# Minibinder variants against a DUF2240 family protein

The target was a DUF2240 family protein from Thermoplasmata.

Target sequence: MNELKTLVAFVFQRSGKEKMKEKDFYMLLSFELGWLTPGEGLKVIEKAIEENLMERENGELRPTFDHKSEEIPLGFTFNREMLGEMEGDLFTRICAKIVNDGGTGEKKVRGEIQRMAERLHVYPEVAALVVARKNNIDIGEFMDEAKRFVEES

Starting binder sequence: SEEDEEEEILVIKKAYEEYRRKLKDLLDMLEEEEEEEEEEEEEEEESSSSSEELEEMLEEAENFFSSFRNRMLKRAKKSSSPVAAVIAYLFQ

Predicted starting complex, target first:
């Protein structure tokens, strides 16, 4: 999450603008910087809006936070592996749902999942589903993917 | 012999398939219990059995996977280094 906020700040600091068109945002990440494809840049936009780091208004994007004060690490880059970690892996999405729907801190949730995985001797992804179920979190959206994950592991 | 090792590796891979099948069974049971709990919530809060049913299911899973892990560890101790490495790779 910090990497996504940092990315948004980087883009707007680099542009010097308070708003920019979606096309300019994802074209910067793709053709100018070469960090992502245009499609991956679109996923970054949607994720940033979902996380309330940007707002979309009339086809333009603006940050929701003080992007000018955000410190950008030297050598900062953003790549598809970082994007995949935010959207792609099953464990991270289950963990996020438990945190968001359960109102419990991420560190506590990850610890509970680790203890369950050790107890049951199962993959962390399966343990995360067990923990979600114990916390009365709806897991239906993950079940087809989880079964494919188990088949492919 | 190399032929004996290959046969043992095939047995181990089949055991690993059983492990994965049991994981899928656990996922199926989690999905089924969630559906039952939703129906019971509509019906009555005095019914308190769903948490106990989940814990019983987890105890059964724990027993199965612990026993399975112990059997595979014993097999690894008796096996040649290549076979033991396969067991370690698959069952981490």
């Amino acid at each position: 999450m910090n990497e996504l906020k940092t990315l948004v700040a980087f883009v707007f600091q680099r542009s010097g603008k308070e708003k920019m068109k979606e096309k300019d945002f994802y074209m910067l990440l793709s053709f100018e910087l070469g960090w992502l494809t245009p499609g991956e840049g679109l996923k970054v936009i949607e994720k940033a809006i979902e996380e309330n780091l940007m707002e979309r208004e009339n086809g333009e994007l603006r940050p929701t936070f003080d992007h000018k004060s955000e410190e950008i690490p030297l050598g900062f880059t953003f790549n598809r592996e970082m994007l995949g970690e935010m959207e792609g892996d099953l464990f991270t999405r289950i963990c996020a749902k438990i945190v968001n729907d359960g109102g419990t801190g991420e560190k506590k949730v990850r610890g509970e999942i680790q203890r369950m995985a050790e107890r049951l001797h199962v993959y962390p992804e399966v343990a995360a589903l067990v923990v979600a179920r114990k916390n009365n979190i709806d897991i239906g959206e993950f079940m087809d993917e989880a079964k494919r994950f188990v088949e492919e592991s | 012999s190399e032929e004996d090792e290959e046969e043992e590796i095939l047995v181990i891979k089949k055991a690993y398939e059983e492990y994965r099948r049991k994981l899928k069974d656990l996922l199926d049971m989690l999905e089924e219990e969630e559906e039952e709990e939703e129906e019971e919530e509509e019906e009555e809060e005095e019914s308190s059995s769903s948490s106990e049913e989940l814990e019983e299911m987890l105890e059964e899973a724990e027993n199965f996977f612990s026993s399975f892990r112990n059997r595979m560890l014993k097999r690894a101790k008796k096996s040649s280094s290549p076979v033991a490495a396969v067991i370690a790779y698959l069952f981490q």

All structures and outcomes here were computed, and none has been tested experimentally.

## Helices 1 and 2 on the target surface

Leu23Lys + Glu34Asn, both in binder helix 1, was predicted to diminish binding sharply relative to the starting design, the first baseline. Leu23 had rested against the target's Val122, Tyr123 and Val150, while Glu34 had hydrogen-bonded to the target's Ile139 backbone. The variant could not be placed reliably. A charge among nonpolar side chains may have been costly, but the pair did not separate the two effects.

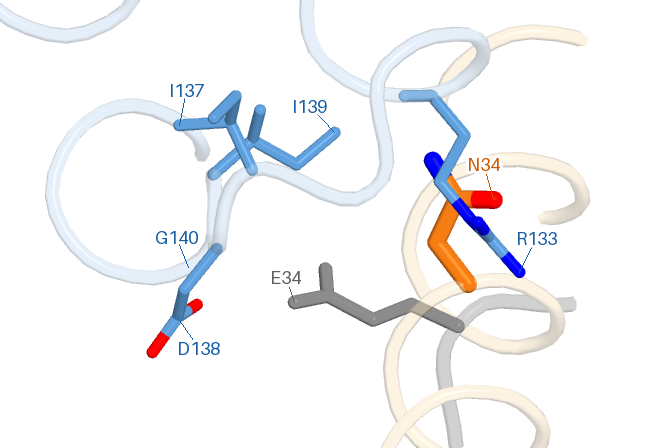
Glu34Asn overlaid on the earlier pose near target Arg133, Asp138 and Ile139, with the old side chain gray, the new one orange and target residues blue. The close-ups each come from a single predicted structure, whose polar contacts are dashed; only those that persist from model to model count as bonds in the text.

Tyr16Trp diminished predicted binding. Tyr16, in helix 1, had hydrogen-bonded to the target's Tyr123 and lain against its Ser153, but tryptophan only grazed them. The binder's Arg20 also lost its hydrogen bond to the target's Glu151 backbone. The larger ring, lacking a hydroxyl, apparently could not reproduce tyrosine's polar contact.

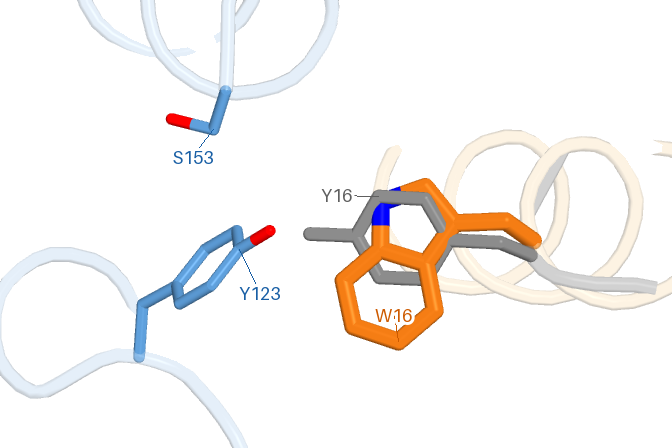
Tyr16Trp beside target Tyr123 and Ser153.

For Glu31Ser + Glu55Leu, the prediction was a steep drop in binding. Glu31 in helix 1 had lain against the target's Met143 and formed a salt bridge with its Lys147, and Glu55 in helix 2 had paired with the target's Arg119. Serine hardly reached Met143, and leucine made no lasting contact. Losing both ion pairs was a plausible cause, though their shares were unknown.

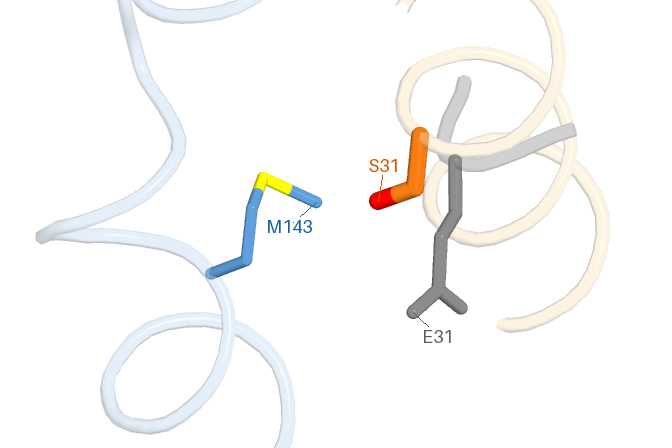
Glu31Ser near target Met143, with the old binder overlaid on the new pose.

Leu23Arg + Glu55Asp was also expected to diminish binding greatly, and yielded no dependable binding mode. Arginine again put a positive charge where leucine had met the target's Val122, Tyr123 and Val150. Aspartate shortened the acid that had reached target Arg119, so either mutation could have contributed.

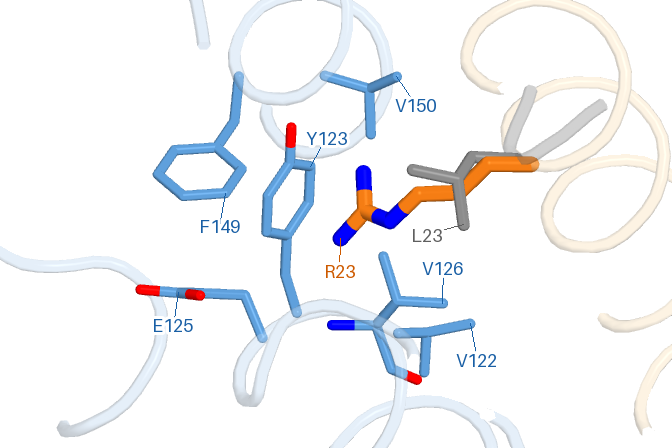
Leu23Arg overlaid on the earlier pose near target Val122, Tyr123 and Val150.

Leu27Val was enough to diminish predicted binding severely. Leu27, in helix 1, had nestled against the target's Met143, Ala146 and Lys147, and with valine the binder's position became uncertain. Valine is shorter, branches next to the backbone and favors helices less, so a nonpolar side chain alone was apparently insufficient.

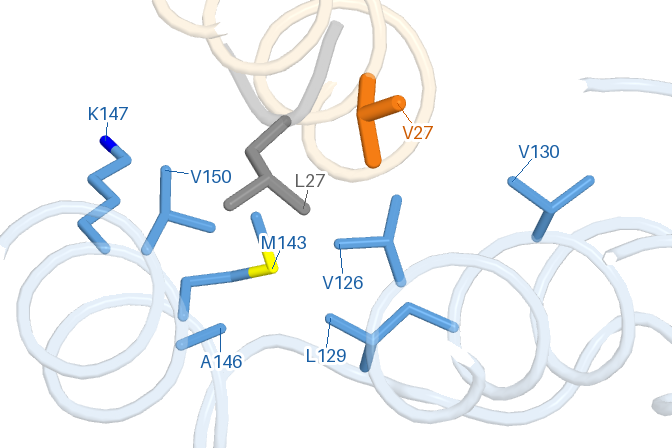
Leu27Val overlaid on the earlier pose near target Met143, Ala146 and Lys147.

Leu58Met, in helix 2, was predicted to diminish binding. Methionine kept leucine's contacts with the target's Met116 and Val130 and added one with its Lys134. These contacts did not explain the decline, although ordering a more flexible side chain may have carried a cost.

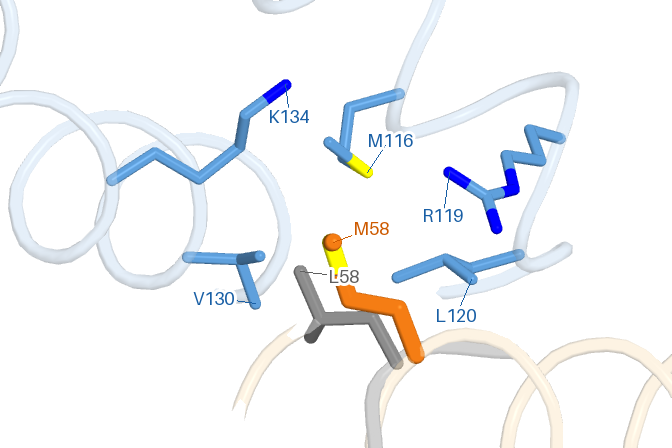
Leu58Met near target Met116, Val130 and Lys134, with the old binder overlaid on the new pose.

Glu37Asp left predicted binding about the same. Both acids at this helix 1 position formed a salt bridge with the target's Arg133, whose long side chain could presumably accommodate a shorter partner. The mutation was not kept.

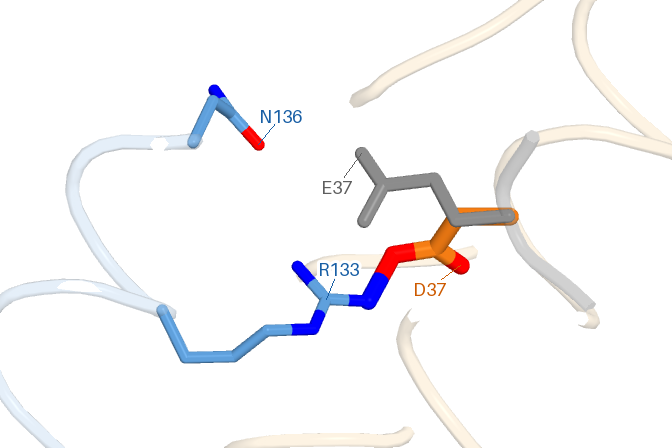
Glu37Asp beside target Arg133 and Asn136.

## Around target Tyr123 and neighboring helices

With Leu23Met + Leu27Trp, binding was predicted to diminish drastically, and no trustworthy pose emerged. The leucines had covered the target's Val122, Tyr123 and Val150 on one side and its Met143, Ala146 and Lys147 on the other. Tryptophan may have been too bulky for the site, but methionine's part could not be separated.

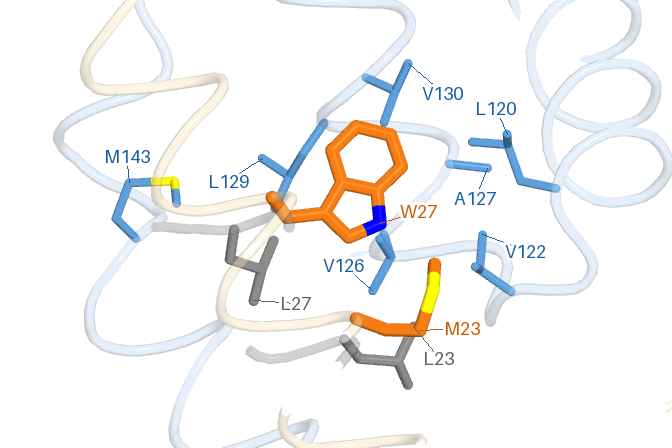
Leu23Met + Leu27Trp overlaid on the earlier pose near target Val122, Val126, Leu129 and Met143.

Leu23Gln was predicted to boost binding and became the baseline. Glutamine gave up leucine's contact with the target's Val150, stayed against its Val122 and Tyr123, and added a hydrogen bond to the Tyr123 backbone. Nearby, the binder's Arg20, Lys24 and Leu27 gained contacts with the target's Ser153, Glu151 and Leu129, respectively. A neutral amide probably suited this spot because it could satisfy a backbone group without burying the charge that lysine or arginine would bring.

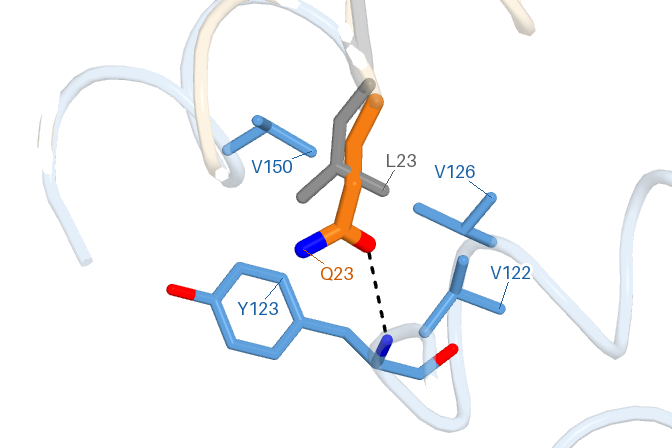
Leu23Gln among target Val122, Tyr123, Val126 and Val150.

Against this baseline, Glu59Asp made no appreciable difference to predicted binding and was set aside. Glu59 in helix 2 had only brushed the target's Arg119, whereas aspartate formed a salt bridge with it, and binder Leu58 gained contact with target Leu120. The binder's Glu55 and Glu62 had already paired with that arginine in the starting design, so another acid may have had little to add.

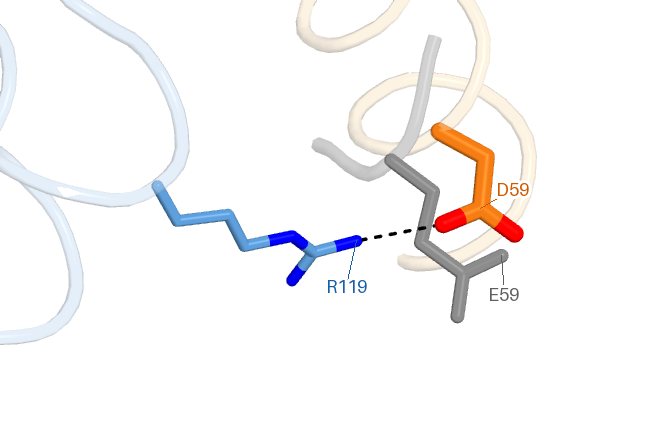
Glu59Asp beside target Arg119, with the old binder overlaid on the new pose.

Leu26Asn was computed to diminish binding heavily, leaving no reliable placement. Leu26 in helix 1 had made only glancing contact with the target's Leu120, Val126 and Val130, which hardly accounted for so large an effect. It may have supported the binder's own fold or shielded the nonpolar patch, roles poorly suited to a small polar residue.

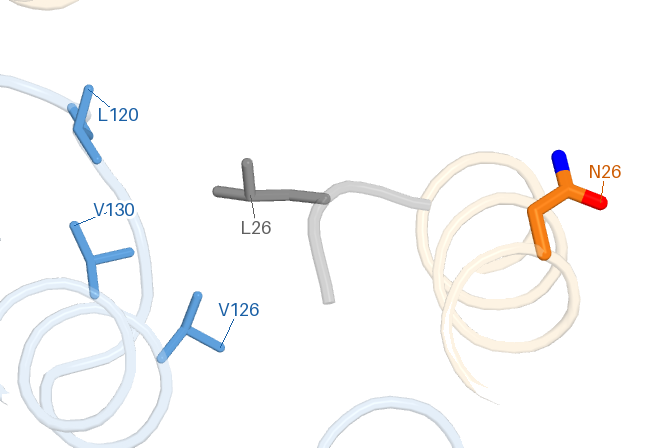
Leu26Asn overlaid on the earlier pose near target Leu120, Val126 and Val130.

## Helix 1 along target Arg133 to Glu151

Arg20Lys + Glu37Ala boosted predicted binding, and both mutations entered the baseline. Lys20 retained arginine's contact with the target's Val150 and its hydrogen bond to the Glu151 backbone, but no longer lay against target Tyr123 or Ser153. Ala37 gave up the salt bridge to target Arg133. Meanwhile, binder Lys24 gained contact with Val150 and exchanged its packing against Glu151 for a salt bridge, while binder Glu17 came close to that same negative charge. The rearrangement at Lys24 may have helped, but neither mutation could be credited alone.

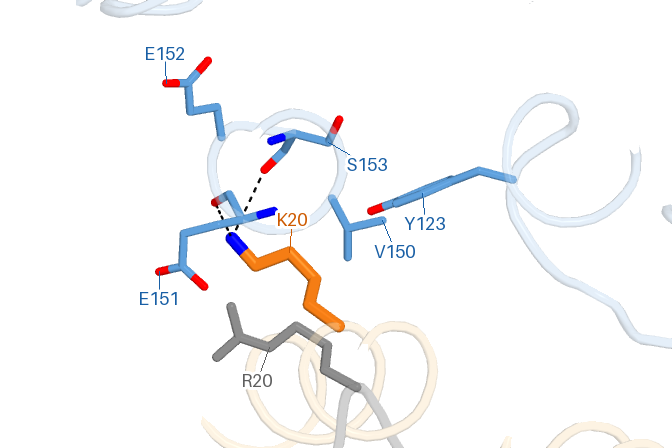
Arg20Lys near target Tyr123, Val150, Glu151 and Ser153.

A large loss of binding was predicted for Leu27Asn + Asp28Tyr, which had no convincing pose. In the baseline, Leu27 touched the target's Val126, Leu129, Met143, Ala146 and Lys147, and Asp28 formed a salt bridge with Lys147. The variant put a polar group into a largely nonpolar site and removed the neighboring ion pair, either of which could have mattered.

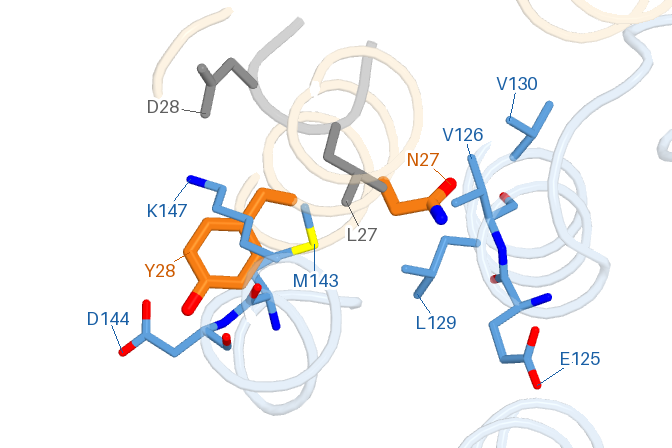
Leu27Asn + Asp28Tyr overlaid on the earlier pose near target Val126, Leu129, Met143 and Lys147.

Glu34Asn on its own neither boosted nor diminished predicted binding noticeably, and was not adopted. Glu34 had paired with the target's Arg133 but sat near the like charge of its Asp138. Asparagine hydrogen-bonded to both and preserved the bond to the target's Ile139 backbone, so lost attraction and relieved repulsion may have balanced. This pointed to Leu23Lys as the likelier problem in the first variant, although the baseline had since changed.

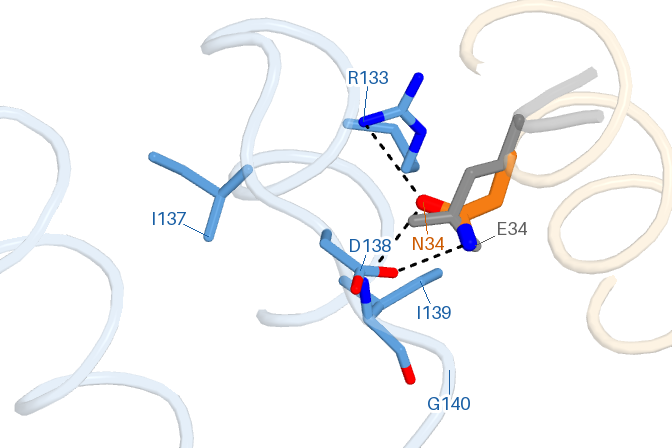
Glu34Asn beside target Arg133, Asp138 and Ile139.

Predicted binding held steady with Lys24Ile, so lysine stayed. Isoleucine maintained contact with the target's Lys147 and Val150 and lay against its Glu151 in place of the salt bridge. Binder Glu17 was also no longer close to Glu151. Nonpolar contact and reduced repulsion may have made up for the missing ion pair.

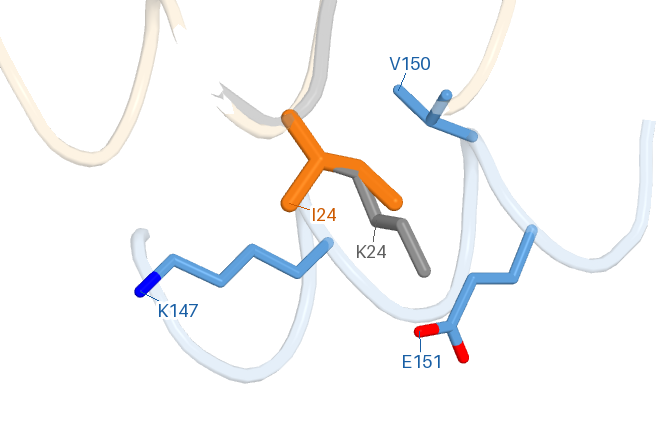
Lys24Ile against target Lys147, Val150 and Glu151.

Glu33Lys was expected to diminish binding. Glu33 had formed a salt bridge with the target's Arg133, whereas Lys33 offered only a hydrogen bond through its backbone. The binder's Glu34 lost its salt bridge to that arginine too. Reversing the charge probably disrupted the acidic surroundings that suited Arg133.

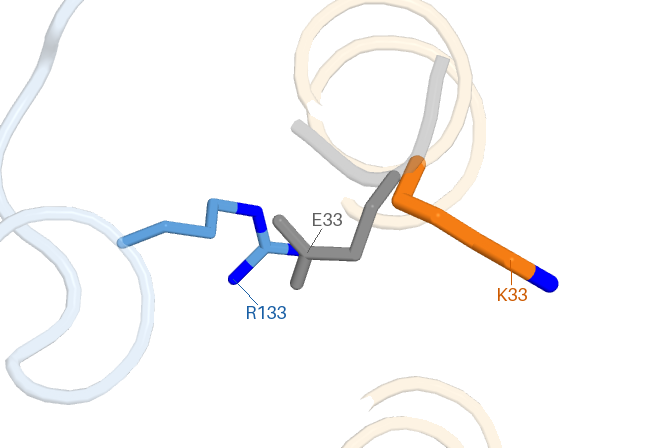
Glu33Lys beside target Arg133.

## Helix 3 and the middle of helix 1

Leu90Tyr had essentially no effect on predicted binding and was not carried forward. Neither side chain at this helix 3 position made persistent contact with the target, which probably explained the tolerance.

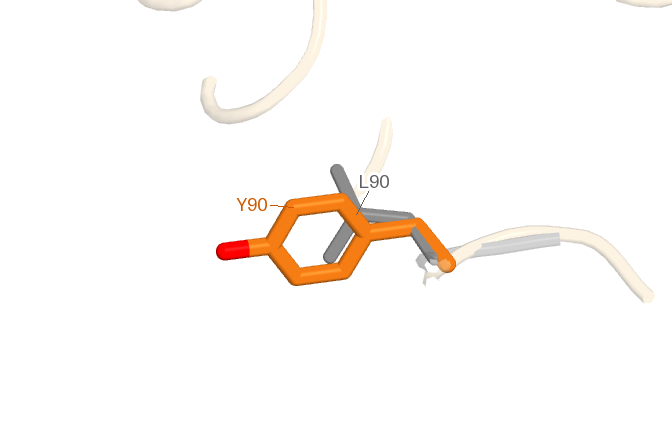
Leu90Tyr, with no target residue close enough to be drawn.

Leu26Tyr + Glu31Tyr was predicted to diminish binding substantially. Tyr26 pressed against the target's Val130, which leucine had only skimmed. Tyr31 kept contact with target Met143 and reached Ile139 and Gly140, and binder Leu30 also gained contact with Ile139. However, the salt bridges from binder Glu31 to target Lys147 and from binder Glu34 to target Arg133 were lost. The added aromatic packing apparently did not compensate, though neither tyrosine was tested alone.

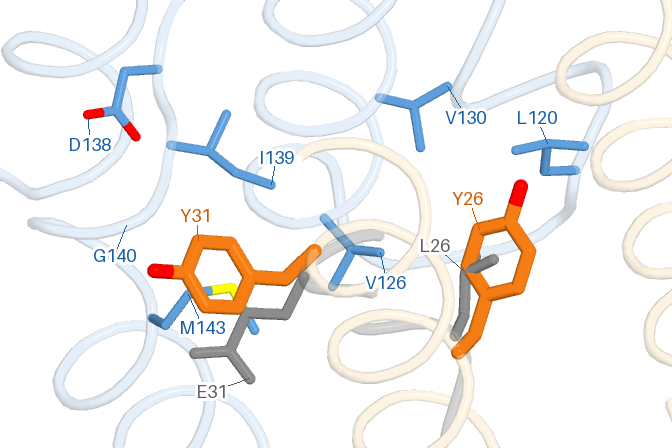
Leu26Tyr + Glu31Tyr near target Val130, Ile139, Gly140 and Met143.

## The resulting interface

The best design combined Arg20Lys + Leu23Gln + Glu37Ala. It was predicted to bind far better than the starting design, with a confidently modelled interface.

Final binder sequence: SEEDEEEEILVIKKAYEEYKRKQKDLLDMLEEEEEEAEEEEEEEEESSSSSEELEEMLEEAENFFSSFRNRMLKRAKKSSSPVAAVIAYLFQ

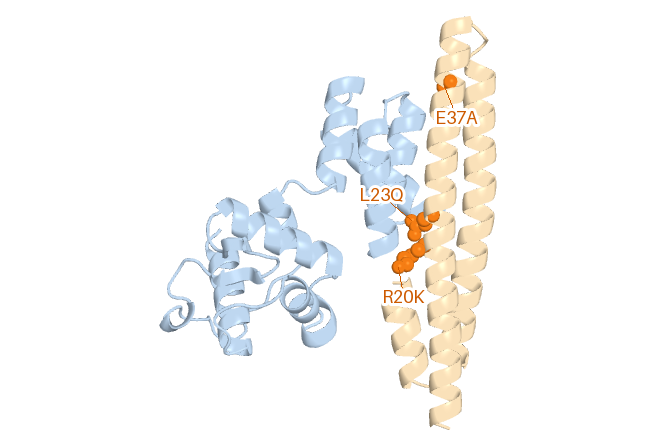
The final complex, with the target pale blue, the binder pale orange and side chains that differ from the start shown as orange spheres.

The predictions favored a closely fitted nonpolar center, with leucine at binder position 27 against the target's Val126, Leu129, Met143 and Ala146, and leucine at 58 against its Met116 and Val130. Variants that replaced these leucines or Leu26 all fared worse, although some carried a second mutation. The binder's Leu30, Leu54 and Phe65 added packing but were never varied.

Near the target's Tyr123, the predictions favored neutral hydrogen-bonding side chains: tyrosine at binder position 16 and glutamine at 23. Lys20, retained together with Ala37, bonded to the target's Glu151 backbone. Around the center, the favored design set acids against the target's basic residues, with Asp28 and Glu31 at Lys147, Glu33 and Glu34 at Arg133, and Glu55 and Glu62 at Arg119. Of these, Glu33 had the clearest support from a single mutation, while binder positions 24, 34, 37, 59 and 90 tolerated substitution.

The predictions argued against tryptophan at binder position 16, a shorter side chain at 27, asparagine at 26 and a positive charge at 33. Less directly, from paired mutations, they also disfavored a positive charge at 23, extra bulk at 26 or 27, and losing the acid at 31.